A phenylalanine on an accessible β-strand marked the binding site of the target, an archaeal DHHA1 domain-containing protein. All structures and outcomes described here came from computed predictions of the interface, not from measurements.

Target sequence: MVRYLHPELPFICVNESEGILKVSARGTRELVSKGLDLSFALREAAGAVSGNGGGHNVASGASIPLGSTEEFLSIADRIIGEQLRKNASGKAK

Starting minibinder, 86 residues: SPKLRLLIIIIPVKKEEVIVRFILIDEDGNIIFNKEYTLKRKPVEKVFEKLKPILRDILKEYVSEKTIEDALAFLRENLEEAYKNN

Co-folded model of the target and the binder:
Amino acid sequence: MVRYLHPELPFICVNESEGILKVSARGTRELVSKGLDLSFALREAAGAVSGNGGGHNVASGASIPLGSTEEFLSIADRIIGEQLRKNASGKAK
Amino acid sequence: SPKLRLLIIIIPVKKEEVIVRFILIDEDGNIIFNKEYTLKRKPVEKVFEKLKPILRDILKEYVSEKTIEDALAFLRENLEEAYKNN
Repeated sequence: MVRYLHPELPFICVNESEGILKVSARGTRELVSKGLDLSFALREAAGAVSGNGGGHNVASGASIPLGSTEEFLSIADRIIGEQLRKNASGKAK
Repeated sequence: SPKLRLLIIIIPVKKEEVIVRFILIDEDGNIIFNKEYTLKRKPVEKVFEKLKPILRDILKEYVSEKTIEDALAFLRENLEEAYKNN
């Protein structure tokens, strides 16, 4: 069985543990060509919950406070969704 | 076309259990599925081997085989990281 409709997607993992939450995010060069910027998404989402985030557009991380998982993920997912929705132009810049 | 996103939450519960949640979200923010698994805290390889077919089954209807393998590698990497911090 072969599926072509959604060949790639971004991944985000929040590692809830004692002391602090560690976040990892991964994408692909293809997703970046369609507008994905994980460094921006994680920096903004982590900043909103008084954490720190950043990295590269295909691979980023963050550290965020205990209890902020749901708020962080909601913000990051919204930003990533907007990034990918805007990719219709496909312009090289 | 819908653009999917995979979210994973890993919660190590001291030295007894590890809780893993998989969430798949569509372009509009709708949750396609959201499922939690509670596993005894075994070596990371044993936990991964139990979760591997689960995550593969979740994704197989939506994404390419290459993307499934990438997601499995990502899961393994994050399980290893969770074990380092506990």

In the starting model, the binder's first strand paired with target residues P10 to E16 through backbone hydrogen bonds from binder L6, I8 and I10. Its second helix covered target F11, C13, S24 and R26. Each mutation was made in the best binder so far, the incumbent, and the mutant was judged against it.

The first mutation, S64P, replaced a loop serine that only grazed target P7. With S64P installed, the binder was predicted to be superior, and this mutant became the incumbent. The proline packed against target P7, although binder T67 lost its packing on target F11 and binder R5 sat less closely against target D77. The ring probably supplied a nonpolar surface while stiffening the loop.

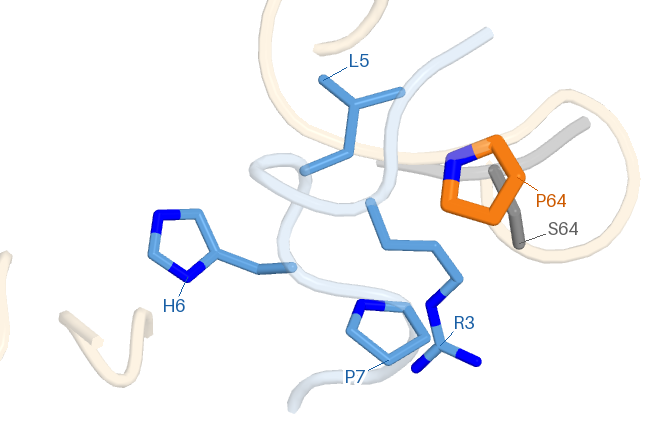
S64P beside target R3, L5, H6 and P7, with the old side chain in gray, the new one in orange and target residues in blue. Dashes in these pictures mark polar contacts in a single prediction; the text counts only contacts that most of the models share.

I10A shortened a first-strand isoleucine that rested on target C13 and made backbone hydrogen bonds with V14 and E16. With I10A, the models suggested, the binder might well bind just as before, so the incumbent stood. The alanine kept only a faint contact with target V14, while contacts around binder R5 and L6 rearranged. The strand may have compensated by settling differently.

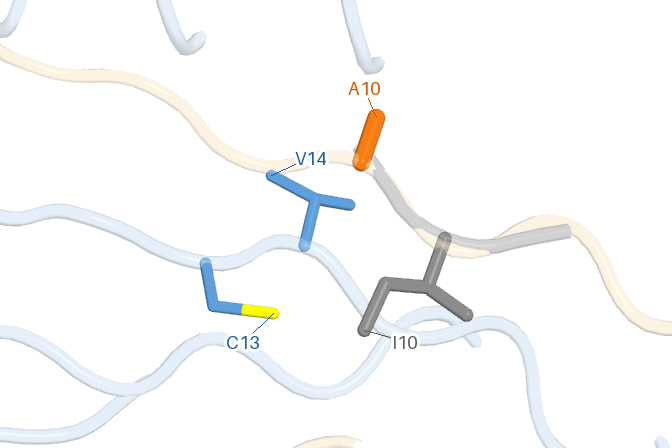
I10A with target C13 and V14.

N85D put a negative charge at the end of the second helix, where the asparagine had lain against target E18. When this change was made, predicted binding stayed put, and it was not kept. The aspartate only brushed target N15, S17 and K22, suggesting that the earlier packing had contributed little.

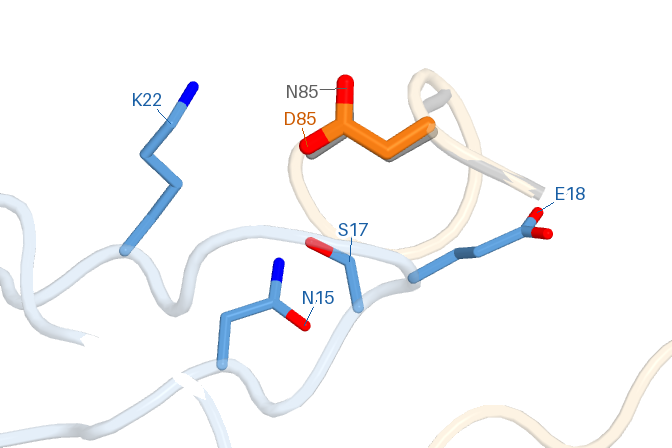
N85D near target N15, S17, E18 and K22.

E77D trimmed a second-helix glutamate that, in the incumbent, was in marginal contact with target R26. With E77D installed, the binder was computed to be equivalent, and glutamate was retained. The shorter acid found no stable partner, but there had apparently been little to lose.

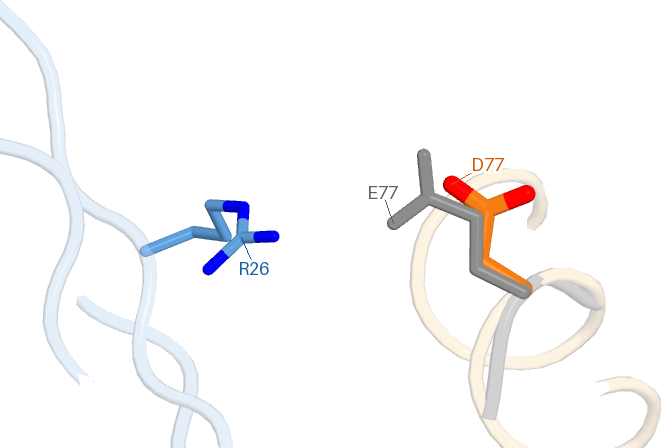
E77D and target R26.

E81Y introduced an aromatic ring one turn farther along, where the glutamate had scarcely reached target N15. The mutant was expected to bind about as avidly as the incumbent and did not replace it. The tyrosine packed against target N15 and K22, and binder N78 gained a hydrogen bond to target N15, while binder P12 parted from target S17. The added contacts brought no evident net benefit.

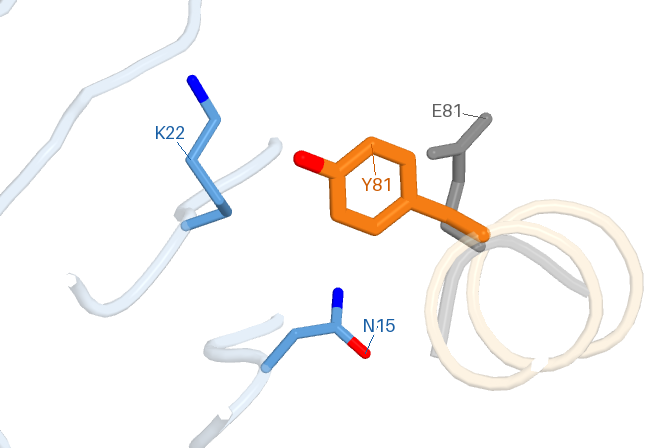
E81Y with target N15 and K22.

R5K exchanged one positive residue for another in the first strand, where the arginine lay against target P10 and I80 and formed a salt bridge with D77. When lysine was substituted, predicted binding fell sharply, and the mutant was discarded. The salt bridge and the P10 contact survived, but the I80 contact did not. The binder's N-terminus found new contacts, while binder L4 left target L9 and binder I9 left target E16 and T69. Arginine's longer reach and broad guanidinium group may have seated the strand in a way that charge alone could not.

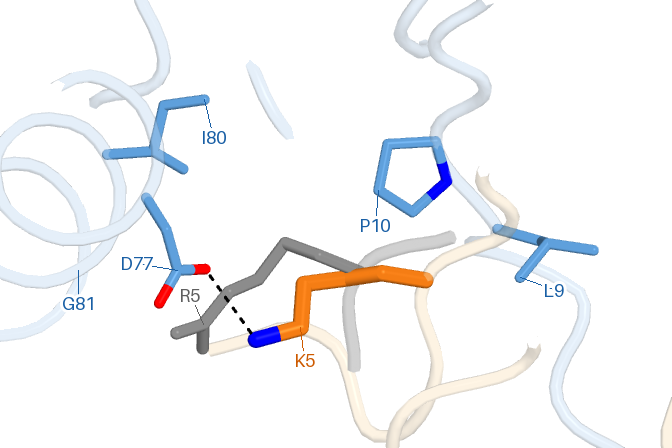
R5K among target L9, P10, D77, I80 and G81.

E81L placed an aliphatic side chain at the helical position where glutamate had skimmed target N15. With E81L installed, the binder proved equivalent in the prediction, leaving the incumbent in place. The leucine made only glancing contact with target N15 and S24. As neither tyrosine nor leucine helped, extra hydrophobic surface seemed to offer little here.

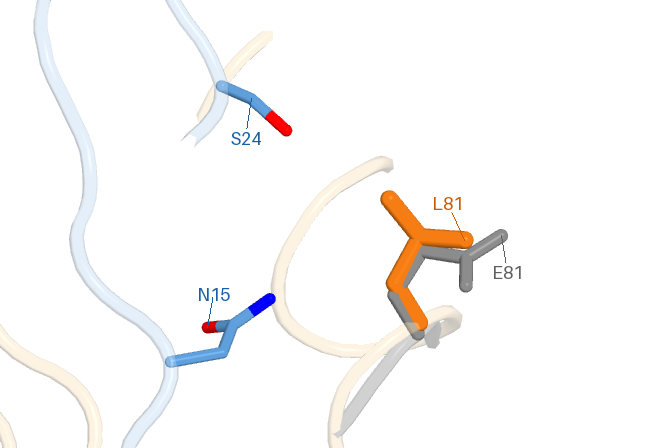
E81L with target N15 and S24.

N78L replaced a second-helix asparagine that packed against target C13 and hydrogen-bonded to S24. With N78L, the binder was predicted to bind far less avidly, and asparagine was kept. The mutant could not be placed reliably on the target, so its contacts were unknown. Leucine is close to asparagine in size but has no side-chain hydrogen-bonding group, and it may have left the target's serine hydroxyl without a partner.

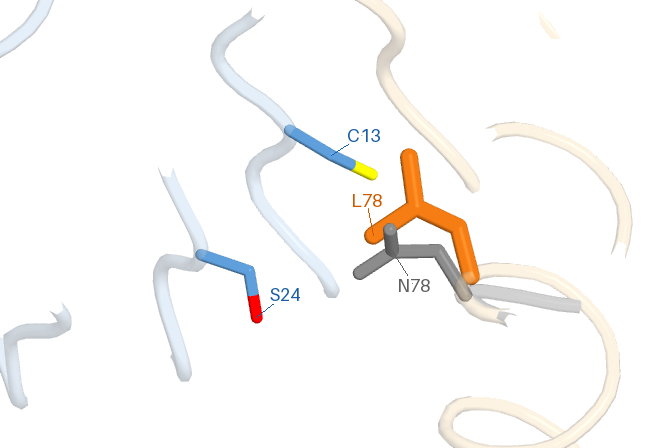
N78L laid onto the incumbent's pose, with target C13 and S24.

I25P put proline into the second strand, in place of an isoleucine touching target D77. When it was introduced, computed binding held steady, and the incumbent remained. The proline also touched D77, and binder K3 engaged target H6 as binder L4 released target L9. Proline usually disrupts strands, but the preserved contact may have helped this position tolerate it.

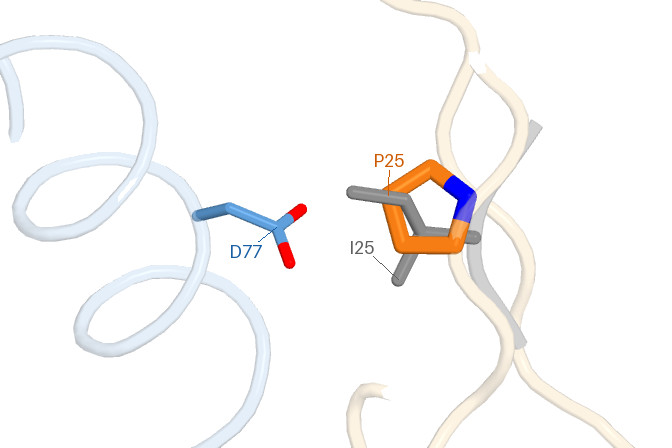
I25P and target D77.

P64G removed the loop proline that sat against target P7. With P64G installed, the binder was predicted to be inferior, so proline stayed. Glycine made no lasting contact with the target. Both serine and glycine had thus fared worse than proline, consistent with a benefit from ring packing, a restrained backbone or both.

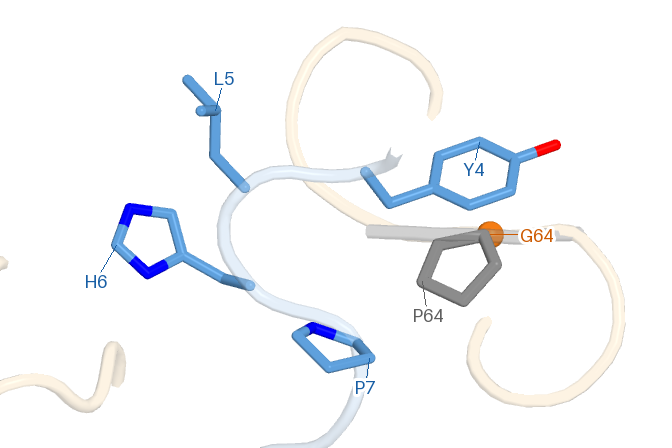
P64G beside target Y4, L5, H6 and P7.

P12N replaced a proline late in the first strand that leaned on target S17. With P12N, the models indicated, the binder might well bind more avidly, and this mutant, which also carried S64P, became the incumbent. The asparagine packed against target E16. At the strand's other end, binder L6 gave up its backbone hydrogen bonds to target P10 and I12, binder R5 moved from target P10 toward G81, and binder K3 met target H6. Proline lacks a backbone NH and restricts the chain, so its removal plausibly let the strand pair in a different register.

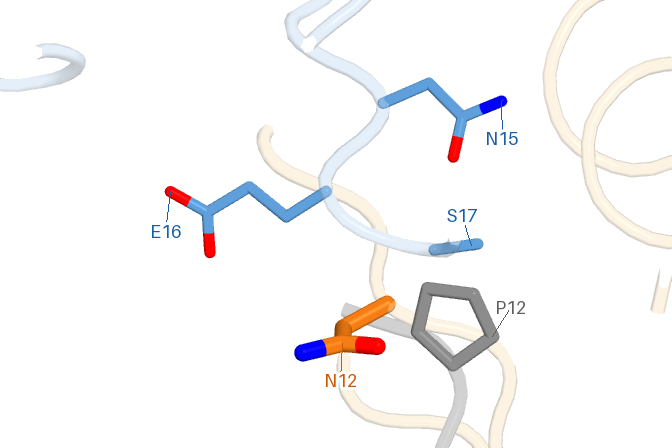
P12N with target N15, E16 and S17.

K3R altered the lysine in the N-terminal loop that now lay against target H6. When this exchange was made, modelled binding stayed level, and it was not carried forward. Arginine rested on the same histidine, so either long basic side chain appeared adequate.

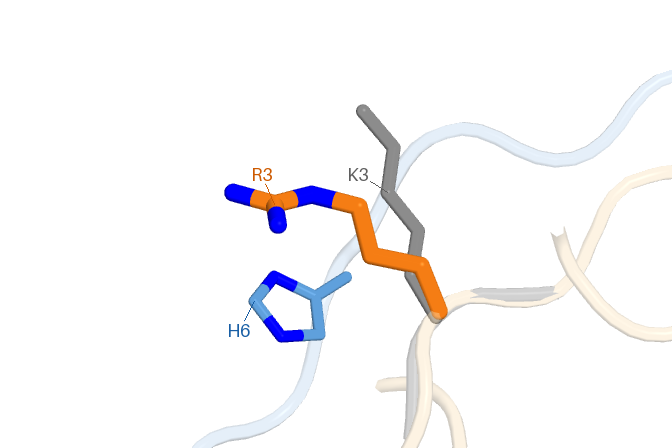
K3R and target H6.

D70R reversed the charge of a second-helix aspartate bordering target F11. With D70R installed, the binder was expected to be equivalent, and the incumbent was unchanged. The arginine kept the F11 contact, reached target T28 and hydrogen-bonded to the target backbone at L9 and G27. The cost of desolvating and ordering a flexible side chain may have offset these gains.

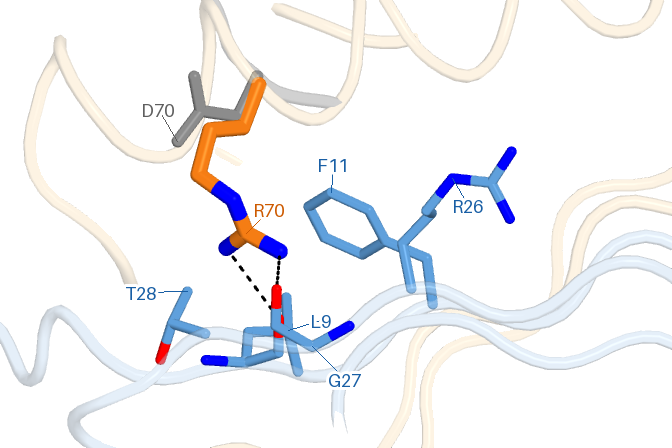
D70R among target L9, F11, R26, G27 and T28.

A71S added a hydroxyl to the neighboring alanine, which also sat against target F11. By the prediction, the mutant might well bind just as before, and it was set aside. Serine preserved the contact, probably because it was still small enough to fit beside the ring.

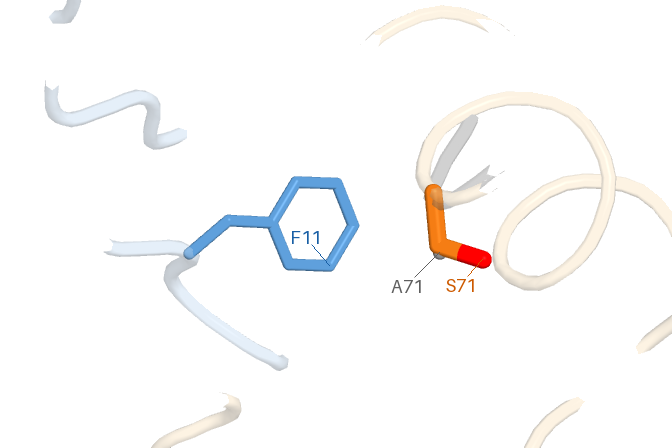
A71S and target F11.

L59Q substituted a polar residue for a first-helix leucine in slight contact with target L9. When it was made, predicted binding was essentially unmoved, and leucine was retained. The glutamine had no persistent target contact, and binder K3, L6 and L7 each lost some packing. The contacts did not explain why those losses were tolerated.

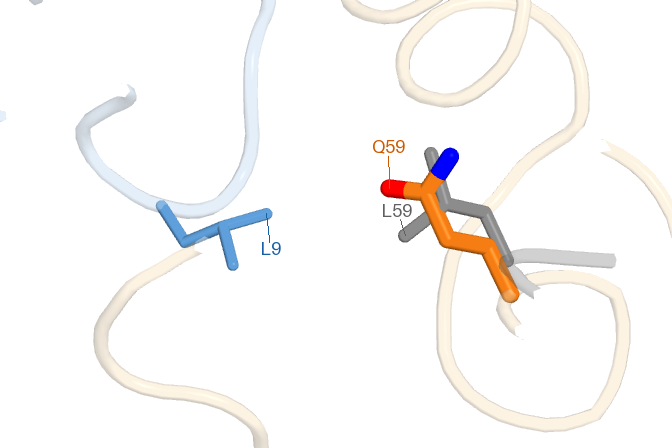
L59Q and target L9.

N78Q lengthened the helical asparagine that touched target C13 and hydrogen-bonded to S24. With N78Q installed, the binder was computed to be on a par with the incumbent, which stayed. Glutamine reproduced both interactions. Set beside the leucine result, this suggested that the polar amide mattered more than the exact length of the side chain.

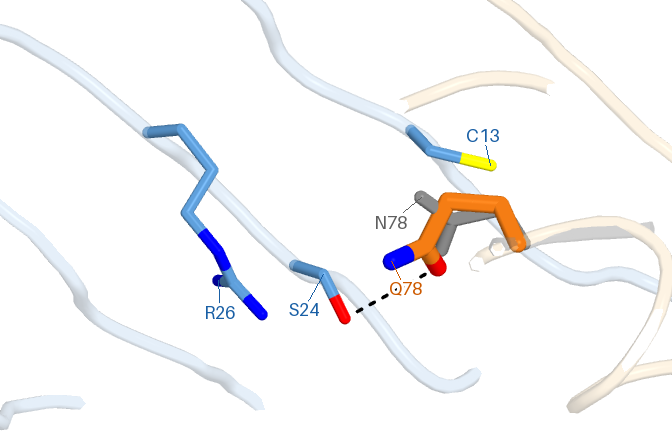
N78Q with target C13, S24 and R26.

A82V enlarged a second-helix alanine lying just within reach of target N15 and S17. With A82V, the binder was predicted to hold the target much as before, and the mutation was not adopted. Valine packed against target N15, but binder N85 lost a hydrogen bond to target E18 and some first-strand contacts shifted. The gains and losses may have cancelled.

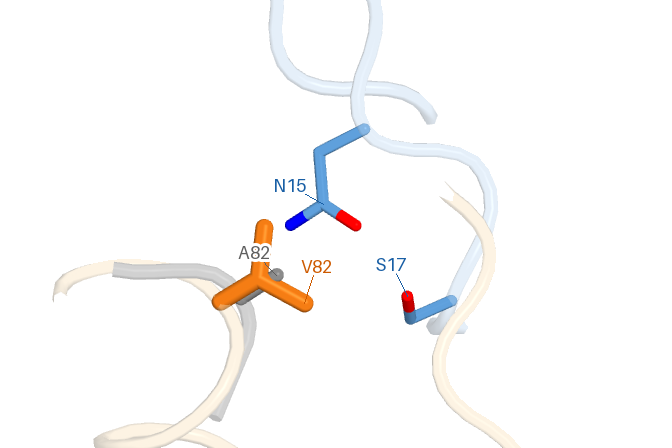
A82V with target N15 and S17.

S1A removed the hydroxyl of the binder's first residue, which loosely approached target Y4, L5 and H6. When alanine took its place, computed binding stayed put, as did the incumbent. A backbone hydrogen bond to target Y4 appeared, but such a bond at a presumably mobile chain end was probably worth little.

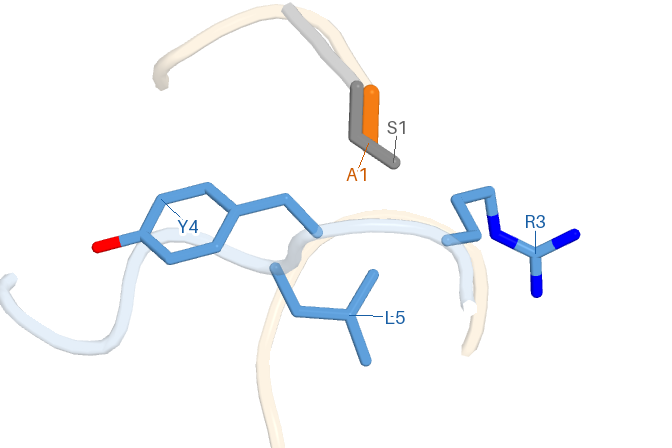
S1A beside target R3, Y4 and L5.

N12Q extended the first-strand asparagine that rested against target E16. With N12Q installed, the binder was predicted to be equivalent, and asparagine remained. Glutamine made the same contact. This agreed with the idea that the earlier gain came from removing proline, although a contribution from the shared amide could not be excluded.

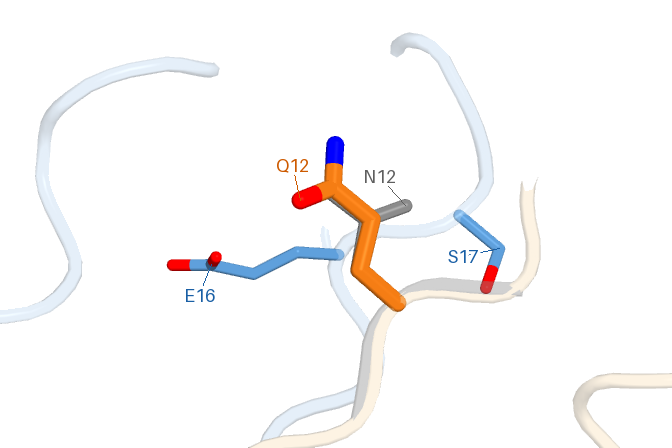
N12Q with target E16 and S17.

The best design overall carried S64P and P12N. It was predicted to bind far better than the starting design, and its interface was modelled with confidence.

Final sequence: SPKLRLLIIIINVKKEEVIVRFILIDEDGNIIFNKEYTLKRKPVEKVFEKLKPILRDILKEYVPEKTIEDALAFLRENLEEAYKNN

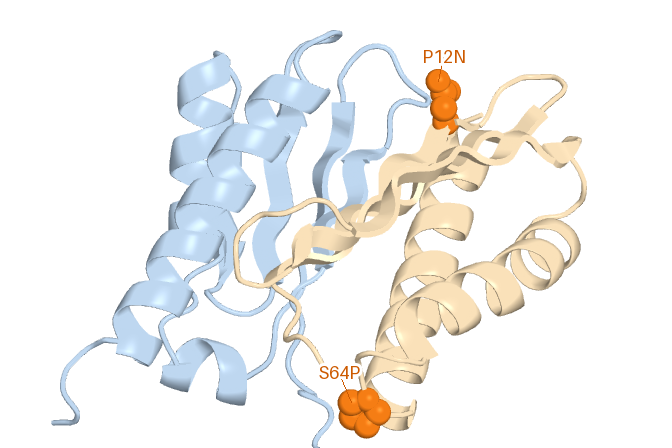
The final complex, with the target in pale blue, the binder in pale orange and the side chains introduced by P12N and S64P as orange spheres.

Taken together, the predictions favored a binder that paired a hydrophobic strand with target P10 to E16. In the final model, the backbone hydrogen bonds to this stretch came from binder L7, I9 and I11, one residue along from the starting register, while binder L6, I8 and I10 met the target helix bearing L73 and I80. Asparagine or glutamine was preferable to proline at binder position 12. Arginine was favored at binder position 5, opposite target D77, and proline at position 64, against target L5 and P7.

On the binder's second helix, F74 spanned target F11, I12, C13, S24 and R26, although it was never varied. A small residue, alanine or serine, fitted at binder position 71, and position 78 called for a side chain able to hydrogen-bond to target S24, with either amide serving. The substitutions to avoid, by prediction, were lysine at binder position 5, leucine at 78 and, less severely, glycine at 64. Extra contacts from binder positions 1, 70, 81 and 82 brought no clear gain in predicted binding.